A tyrosine in the target, a SnoaL-like domain-containing protein from Frankiaceae, hydrogen-bonds to the backbone of the binder's very last residue, whose side chain sits among hydrophobic groups. The 64-residue minibinder also meets the target through helices 1 and 4.

Target sequence: MDLADRLALGELPARYGDLIDDRNWRDLDQIFLADATFEIPGQVLDGLAEIRAFMVQARHPRTHIMTNIYVDETPDGVILRFRLVGMRPDGRISSGRYRDVVVRRPDGWRVARRVFTATPYEESA

Starting binder: GLSRETQASIAIGFLEIFLANSTDPEDREEYKRAIKALEDPGAREEVFEGEFGELLDYIMDQGI

All structures and outcomes here are computed predictions, with nothing measured in a lab. Swaps are always in the binder, and each round is compared with the parent, the best design so far.

## Round 1: F14M, Y58F

Phe14 in helix 1 rests against target Pro41 and Ala118, and Tyr58 in helix 4 against target Arg88. With F14M and Y58F, the binder is predicted to grip worse. Both replacements keep those partners and Phe58 adds target Arg92, so the contacts don't readily explain the loss.

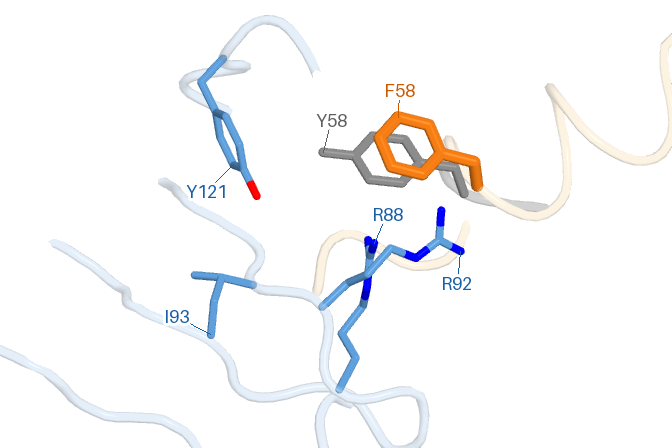
Y58F near target Arg88 and Arg92, with the old side chain gray, the new one orange and target residues blue. In every panel, a dashed line is a polar contact in that particular model; a bond that most other predictions lack is treated as absent in the text.

## Round 2: L2A, D27S, Q62E

Leu2, near the N-terminus, covers target Phe54, Gln57 and Ala58. Asp27 in helix 2 grazes target Ser124, and Gln62 in helix 4 meets target Ser94. Incorporating these swaps is expected to reduce affinity. Glu62 gains a salt bridge to target Arg88, but Ala2 only brushes target Gln57 and Ser27 has no lasting partner. Lost hydrophobic packing may outweigh the new charge pair.

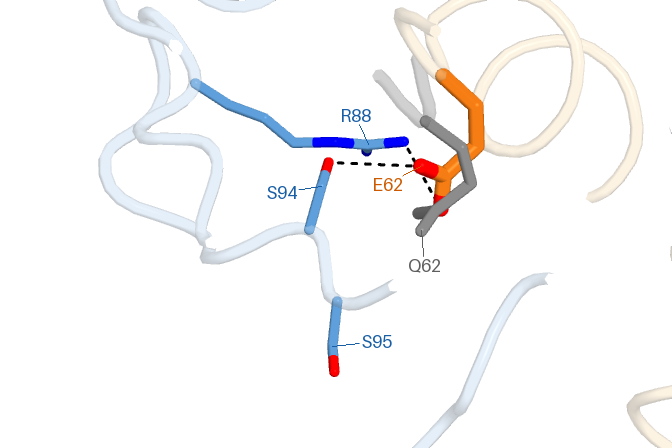
Q62E beside target Arg88 and Ser94.

## Round 3: L2G, I17L, F18L

Leu2 changes again, along with Ile17 and Phe18, which hold helix 1 against target Pro41 and Pro120 respectively. For predicted binding, the combination is highly detrimental. No reliable pose emerges, perhaps because several hydrophobic contacts are disturbed together.

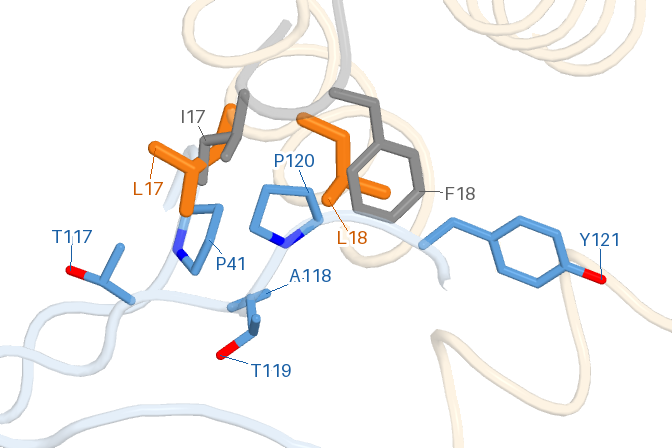
I17L and F18L near target Pro41, Ala118 and Pro120.

## Round 4: F18V, I64F

Phe18 lies on target Pro120. The terminal Ile64 nestles among target Phe38, Ile40, Phe54 and Phe116, its backbone hydrogen-bonded to target Tyr16 and His64. Placed in the parent, these swaps shift computed binding unfavorably. Val18 loses steady contact, and Phe64 gives up target Phe38 and His64. Valine may be too short for its spot, and phenylalanine too bulky for the pocket.

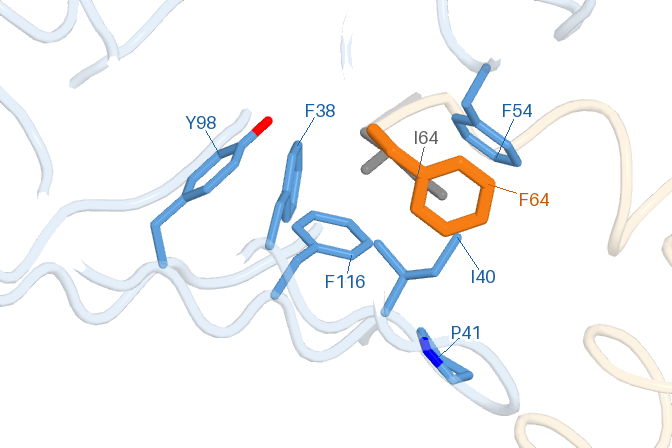
I64F among target Phe38, Ile40, Phe54 and Phe116.

## Round 5: I17Q, Q62F

Ile17 touches target Pro41, and Gln62 target Ser94. After both swaps, modelled affinity roughly holds, and the parent stays. Gln17 hydrogen-bonds to the backbone of target Ala118, while Phe62 spreads over target Ser94, Ser95, Phe116 and Ala118. Losses elsewhere, including Ile64's contact with target Phe54, may cancel these gains.

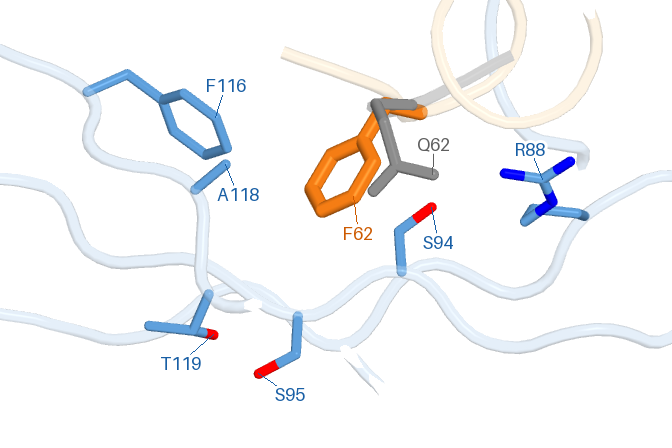
Q62F beside target Ser94, Ser95, Phe116 and Ala118.

## Round 6: I17L, D27E, D61N

Ile17 sits on target Pro41, Asp27 skims target Ser124, and Asp61 in helix 4 forms a salt bridge with target Arg59. The sequence containing these swaps is predicted to bind far more loosely. Its placement is too uncertain to read contacts. It shares I17L with round 3, but the lost charge is also a suspect.

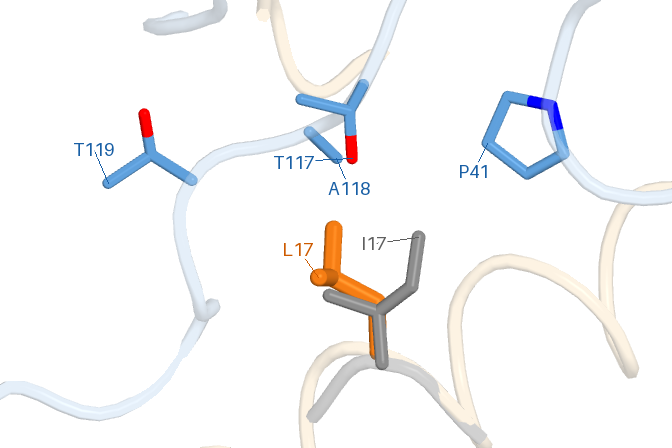
I17L near target Pro41 and Ala118, with the variant laid onto the parent's pose.

## Round 7: I10A, D24G

Ile10 in helix 1 fits against target Ile40, Gln43 and Phe54, while loop residue Asp24 has no regular partner. With I10A and D24G, the modelled grip is much worse. Ala10 hardly reaches that patch, and Asp61 loses its salt bridge to target Arg59. Since Gly24 still makes no steady contact, the missing bulk at position 10 is the likelier cause.

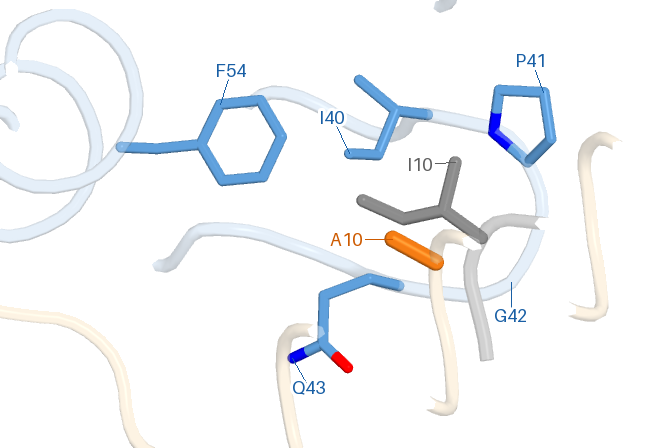
I10A facing target Ile40, Gln43 and Phe54.

## Round 8: F18Y, N21H, D61S

Phe18 and Asn21 in helix 1 both touch target Pro120. Asp61 pairs with target Arg59 but also lies near the like-charged target Asp90. Incorporating these swaps should leave predicted affinity about the same, and they aren't kept. Tyr18 and His21 retain the proline contact, and Ser61 hydrogen-bonds to target Arg88. That bond and reduced repulsion may offset the lost salt bridge.

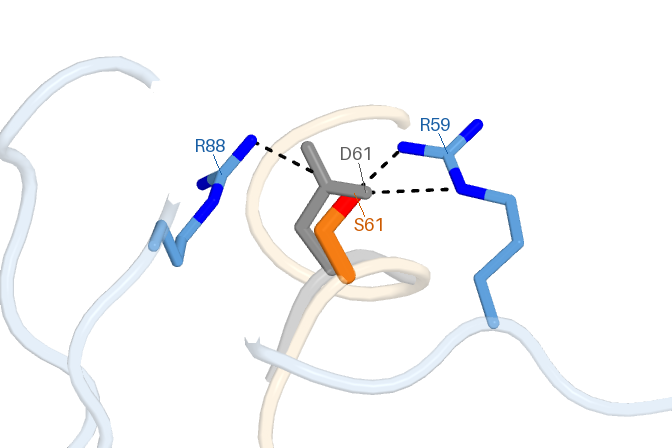
D61S with target Arg59 and Arg88.

## Round 9: I10L, F14M, F18A

Ile10, Phe14 and Phe18 form a hydrophobic stripe on helix 1, running from target Ile40 and Phe54 past Pro41 to Pro120. For computed binding, these swaps are strongly detrimental. There is no dependable pose, but reshaping the stripe and removing its rings plausibly spoils the fit.

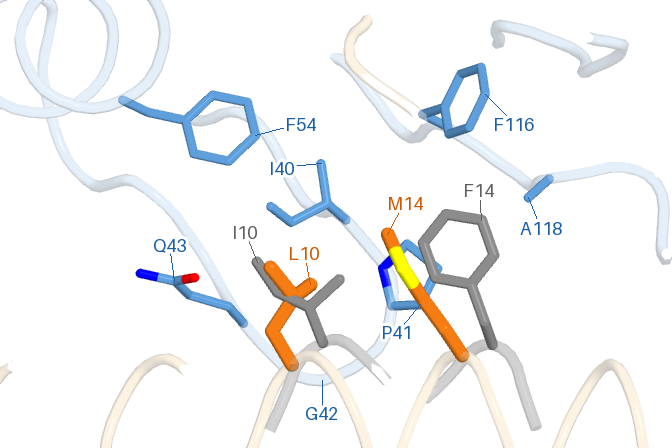
I10L and F14M near target Ile40, Pro41, Phe54 and Ala118.

## Round 10: I17T, E54M, L55A

Ile17 contacts target Pro41. In helix 4, Glu54 grazes target Arg92 and Leu55 has no stable target contact. In the parent, these swaps move predicted binding downward. Met54 gains a backbone hydrogen bond to target Arg92, but Thr17 only brushes target Ala118, and binder Ile10 and Ile64 both lose some packing. The hydrophobic face probably seats less well.

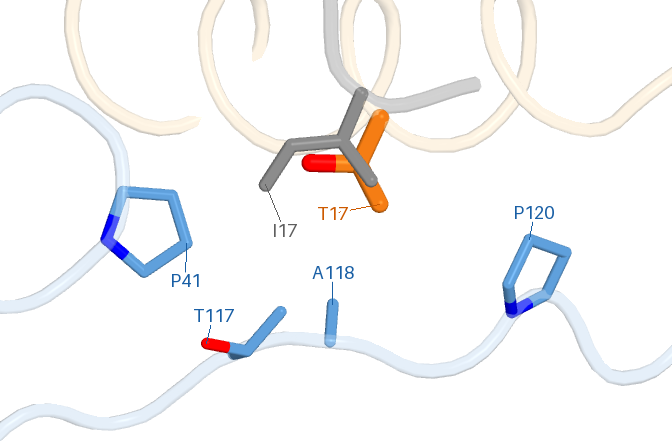
I17T near target Pro41 and Ala118.

## Round 11: F14N, D57N, Y58F

Phe14 covers target Pro41 and Ala118, Asp57 in helix 4 pairs with target Arg59, and Tyr58 leans on target Arg88. As a result of these swaps, computed affinity drops sharply. The binder cannot be placed with confidence. Making a hydrophobic contact polar and removing a charge pair could both contribute.

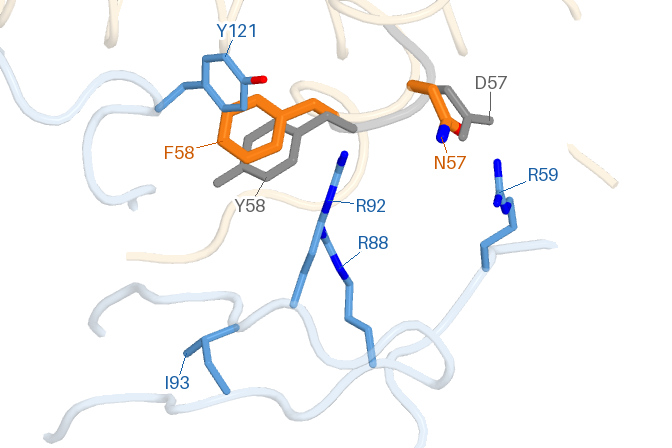
Y58F and D57N near target Arg59, Arg88 and Arg92, with the variant laid onto the parent's pose.

## Round 12: T6V, T23S, I64V

Thr6 in helix 1 touches target Gln43, loop residue Thr23 has no steady partner, and Ile64 occupies the hydrophobic pocket. The sequence containing these swaps is predicted to bind more tightly and becomes the parent.

Val64 keeps the pocket contacts, with its backbone now bonded to target Tyr16 and Tyr98. The Ser23 backbone reaches target Glu122, while Val6 only skims target Gln43. A smaller terminal side chain may seat better, though no swap is tested alone.

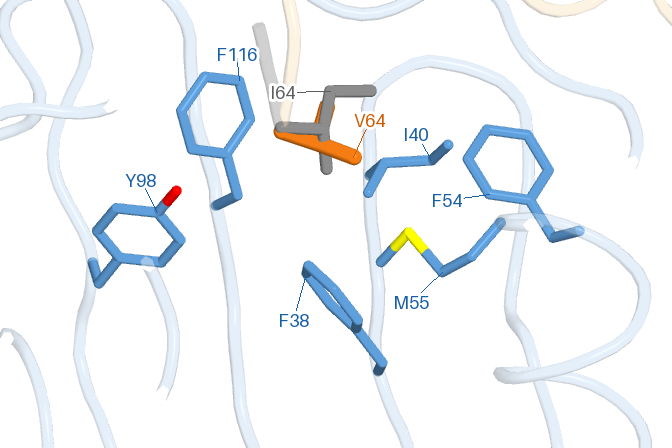
I64V among target Phe38, Ile40, Tyr98 and Phe116.

## Round 13: S23E, G63A

Ser23 has its backbone bond to target Glu122, and Gly63 in the tail lightly touches target Pro61, Leu84 and Phe116. With S23E and G63A, the binder is expected to grip worse. Ala63 settles against target Pro61 and Leu84, but Glu23 loses the bond and Ile17 leaves target Ala118 and Pro120. Repulsion between the glutamates or a crowded tail could be responsible.

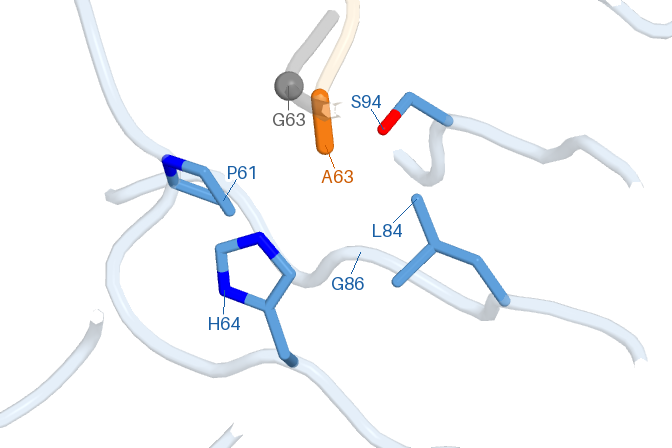
G63A near target Pro61, Leu84 and Ser94.

## Round 14: F14Y, Y58D

Phe14 now contacts target Pro41, Phe116 and Ala118, and Tyr58 lies against target Arg88 and Arg92. For predicted binding, the pair is beneficial, and both swaps carry forward. Asp58 forms salt bridges with both arginines, while Tyr14 keeps a ring on target Pro41 and Ala118. Charge complementarity is the likely gain, although F14Y may contribute.

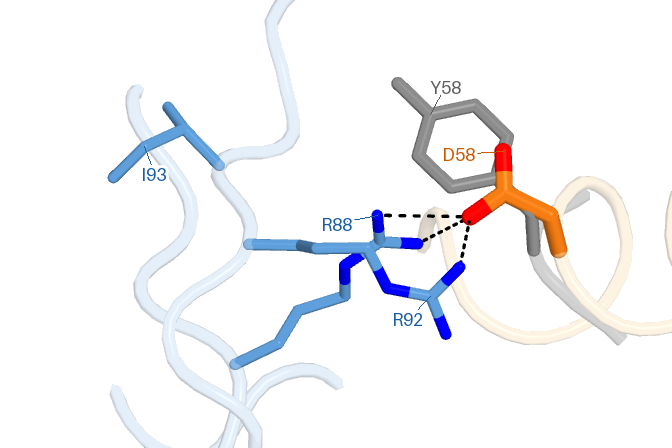
Y58D beside target Arg88 and Arg92.

## Round 15: R44W, G53A

Neither Arg44 in helix 3 nor Gly53 in helix 4 steadily touches the target. As a result of these swaps, modelled affinity increases, giving a new parent. The replacements also stay off the interface, so contacts don't explain it. Alanine favors helices more than glycine does and might steady helix 4.

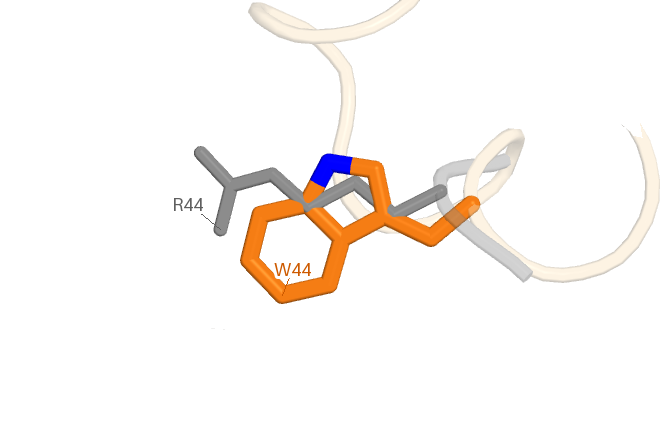
R44W, with no target residue close enough to draw.

## Round 16: E26K, M60L

Glu26 in helix 2 has no lasting target contact, and Met60 in helix 4 grazes target Arg59. Placed in the parent, these swaps leave computed binding about where it was, and aren't kept. Leu60 presses against that arginine, but Asp61 slips off target Arg88, possibly an even trade.

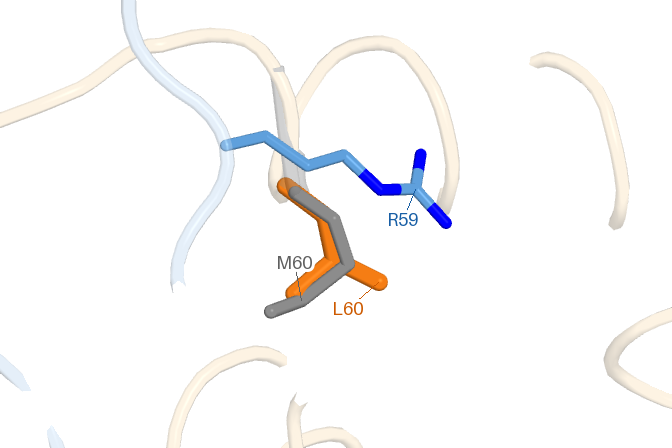
M60L beside target Arg59.

## Round 17: D58Y, D61G

Asp58 pairs with target Arg88 and Arg92, and Asp61 with target Arg59. Following these swaps, predicted affinity falls steeply. Both new residues make backbone hydrogen bonds to target Arg59, and Tyr58 also bonds to target Asp90. These seem to be poor substitutes for the salt bridges.

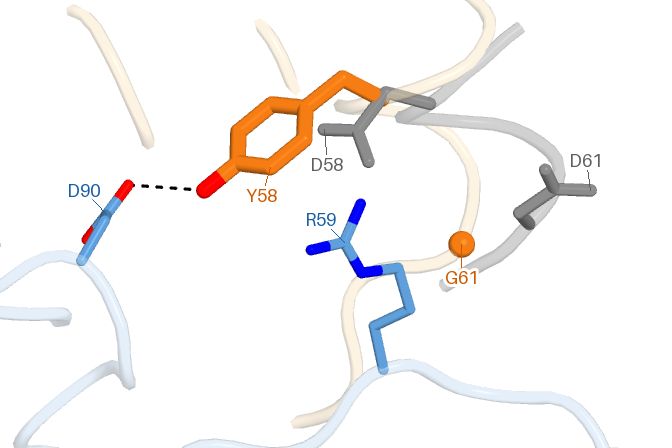
D58Y and D61G near target Arg59 and Asp90, with the parent laid onto the new pose.

## What this target wants

The best design comes from round 15. It carries T6V, F14Y, T23S, R44W, G53A, Y58D and I64V, and is predicted to bind far better than the start.

Final binder: GLSREVQASIAIGYLEIFLANSSDPEDREEYKRAIKALEDPGAWEEVFEGEFAELLDDIMDQGV

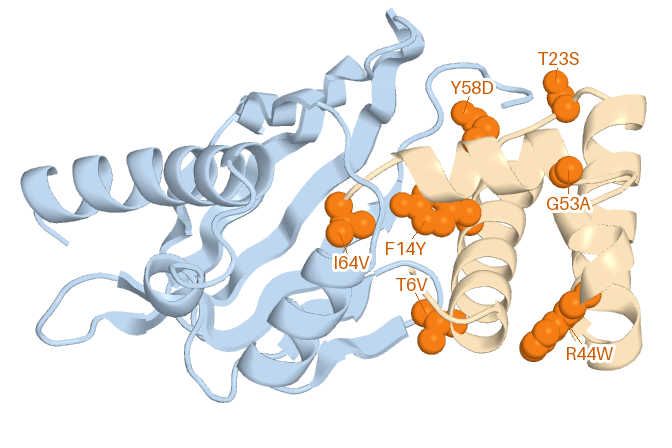
The final complex, with the target pale blue, the binder pale orange and side chains that differ from the start as orange spheres.

The predictions favor substantial hydrophobic side chains along the binder's N-terminal stretch: Leu2 and Ile10 around target Phe54, then a ring at 14, isoleucine at 17 and a ring at 18 across target Pro41 and Pro120. On helix 4 they favor aspartates at 57, 58 and 61, facing target Arg59, Arg88 and Arg92, although serine at 61 is tolerated in one combination. At position 64 they favor a compact, branched side chain among target Phe38, Ile40 and Phe116, with the backbone bonded to target Tyr16 and Tyr98.

They disfavor trimming the hydrophobic stripe, placing a ring at 64 and stripping the acids from helix 4, and added contacts do not by themselves bring a predicted gain. Every round combines swaps, so these preferences for individual positions remain inferences.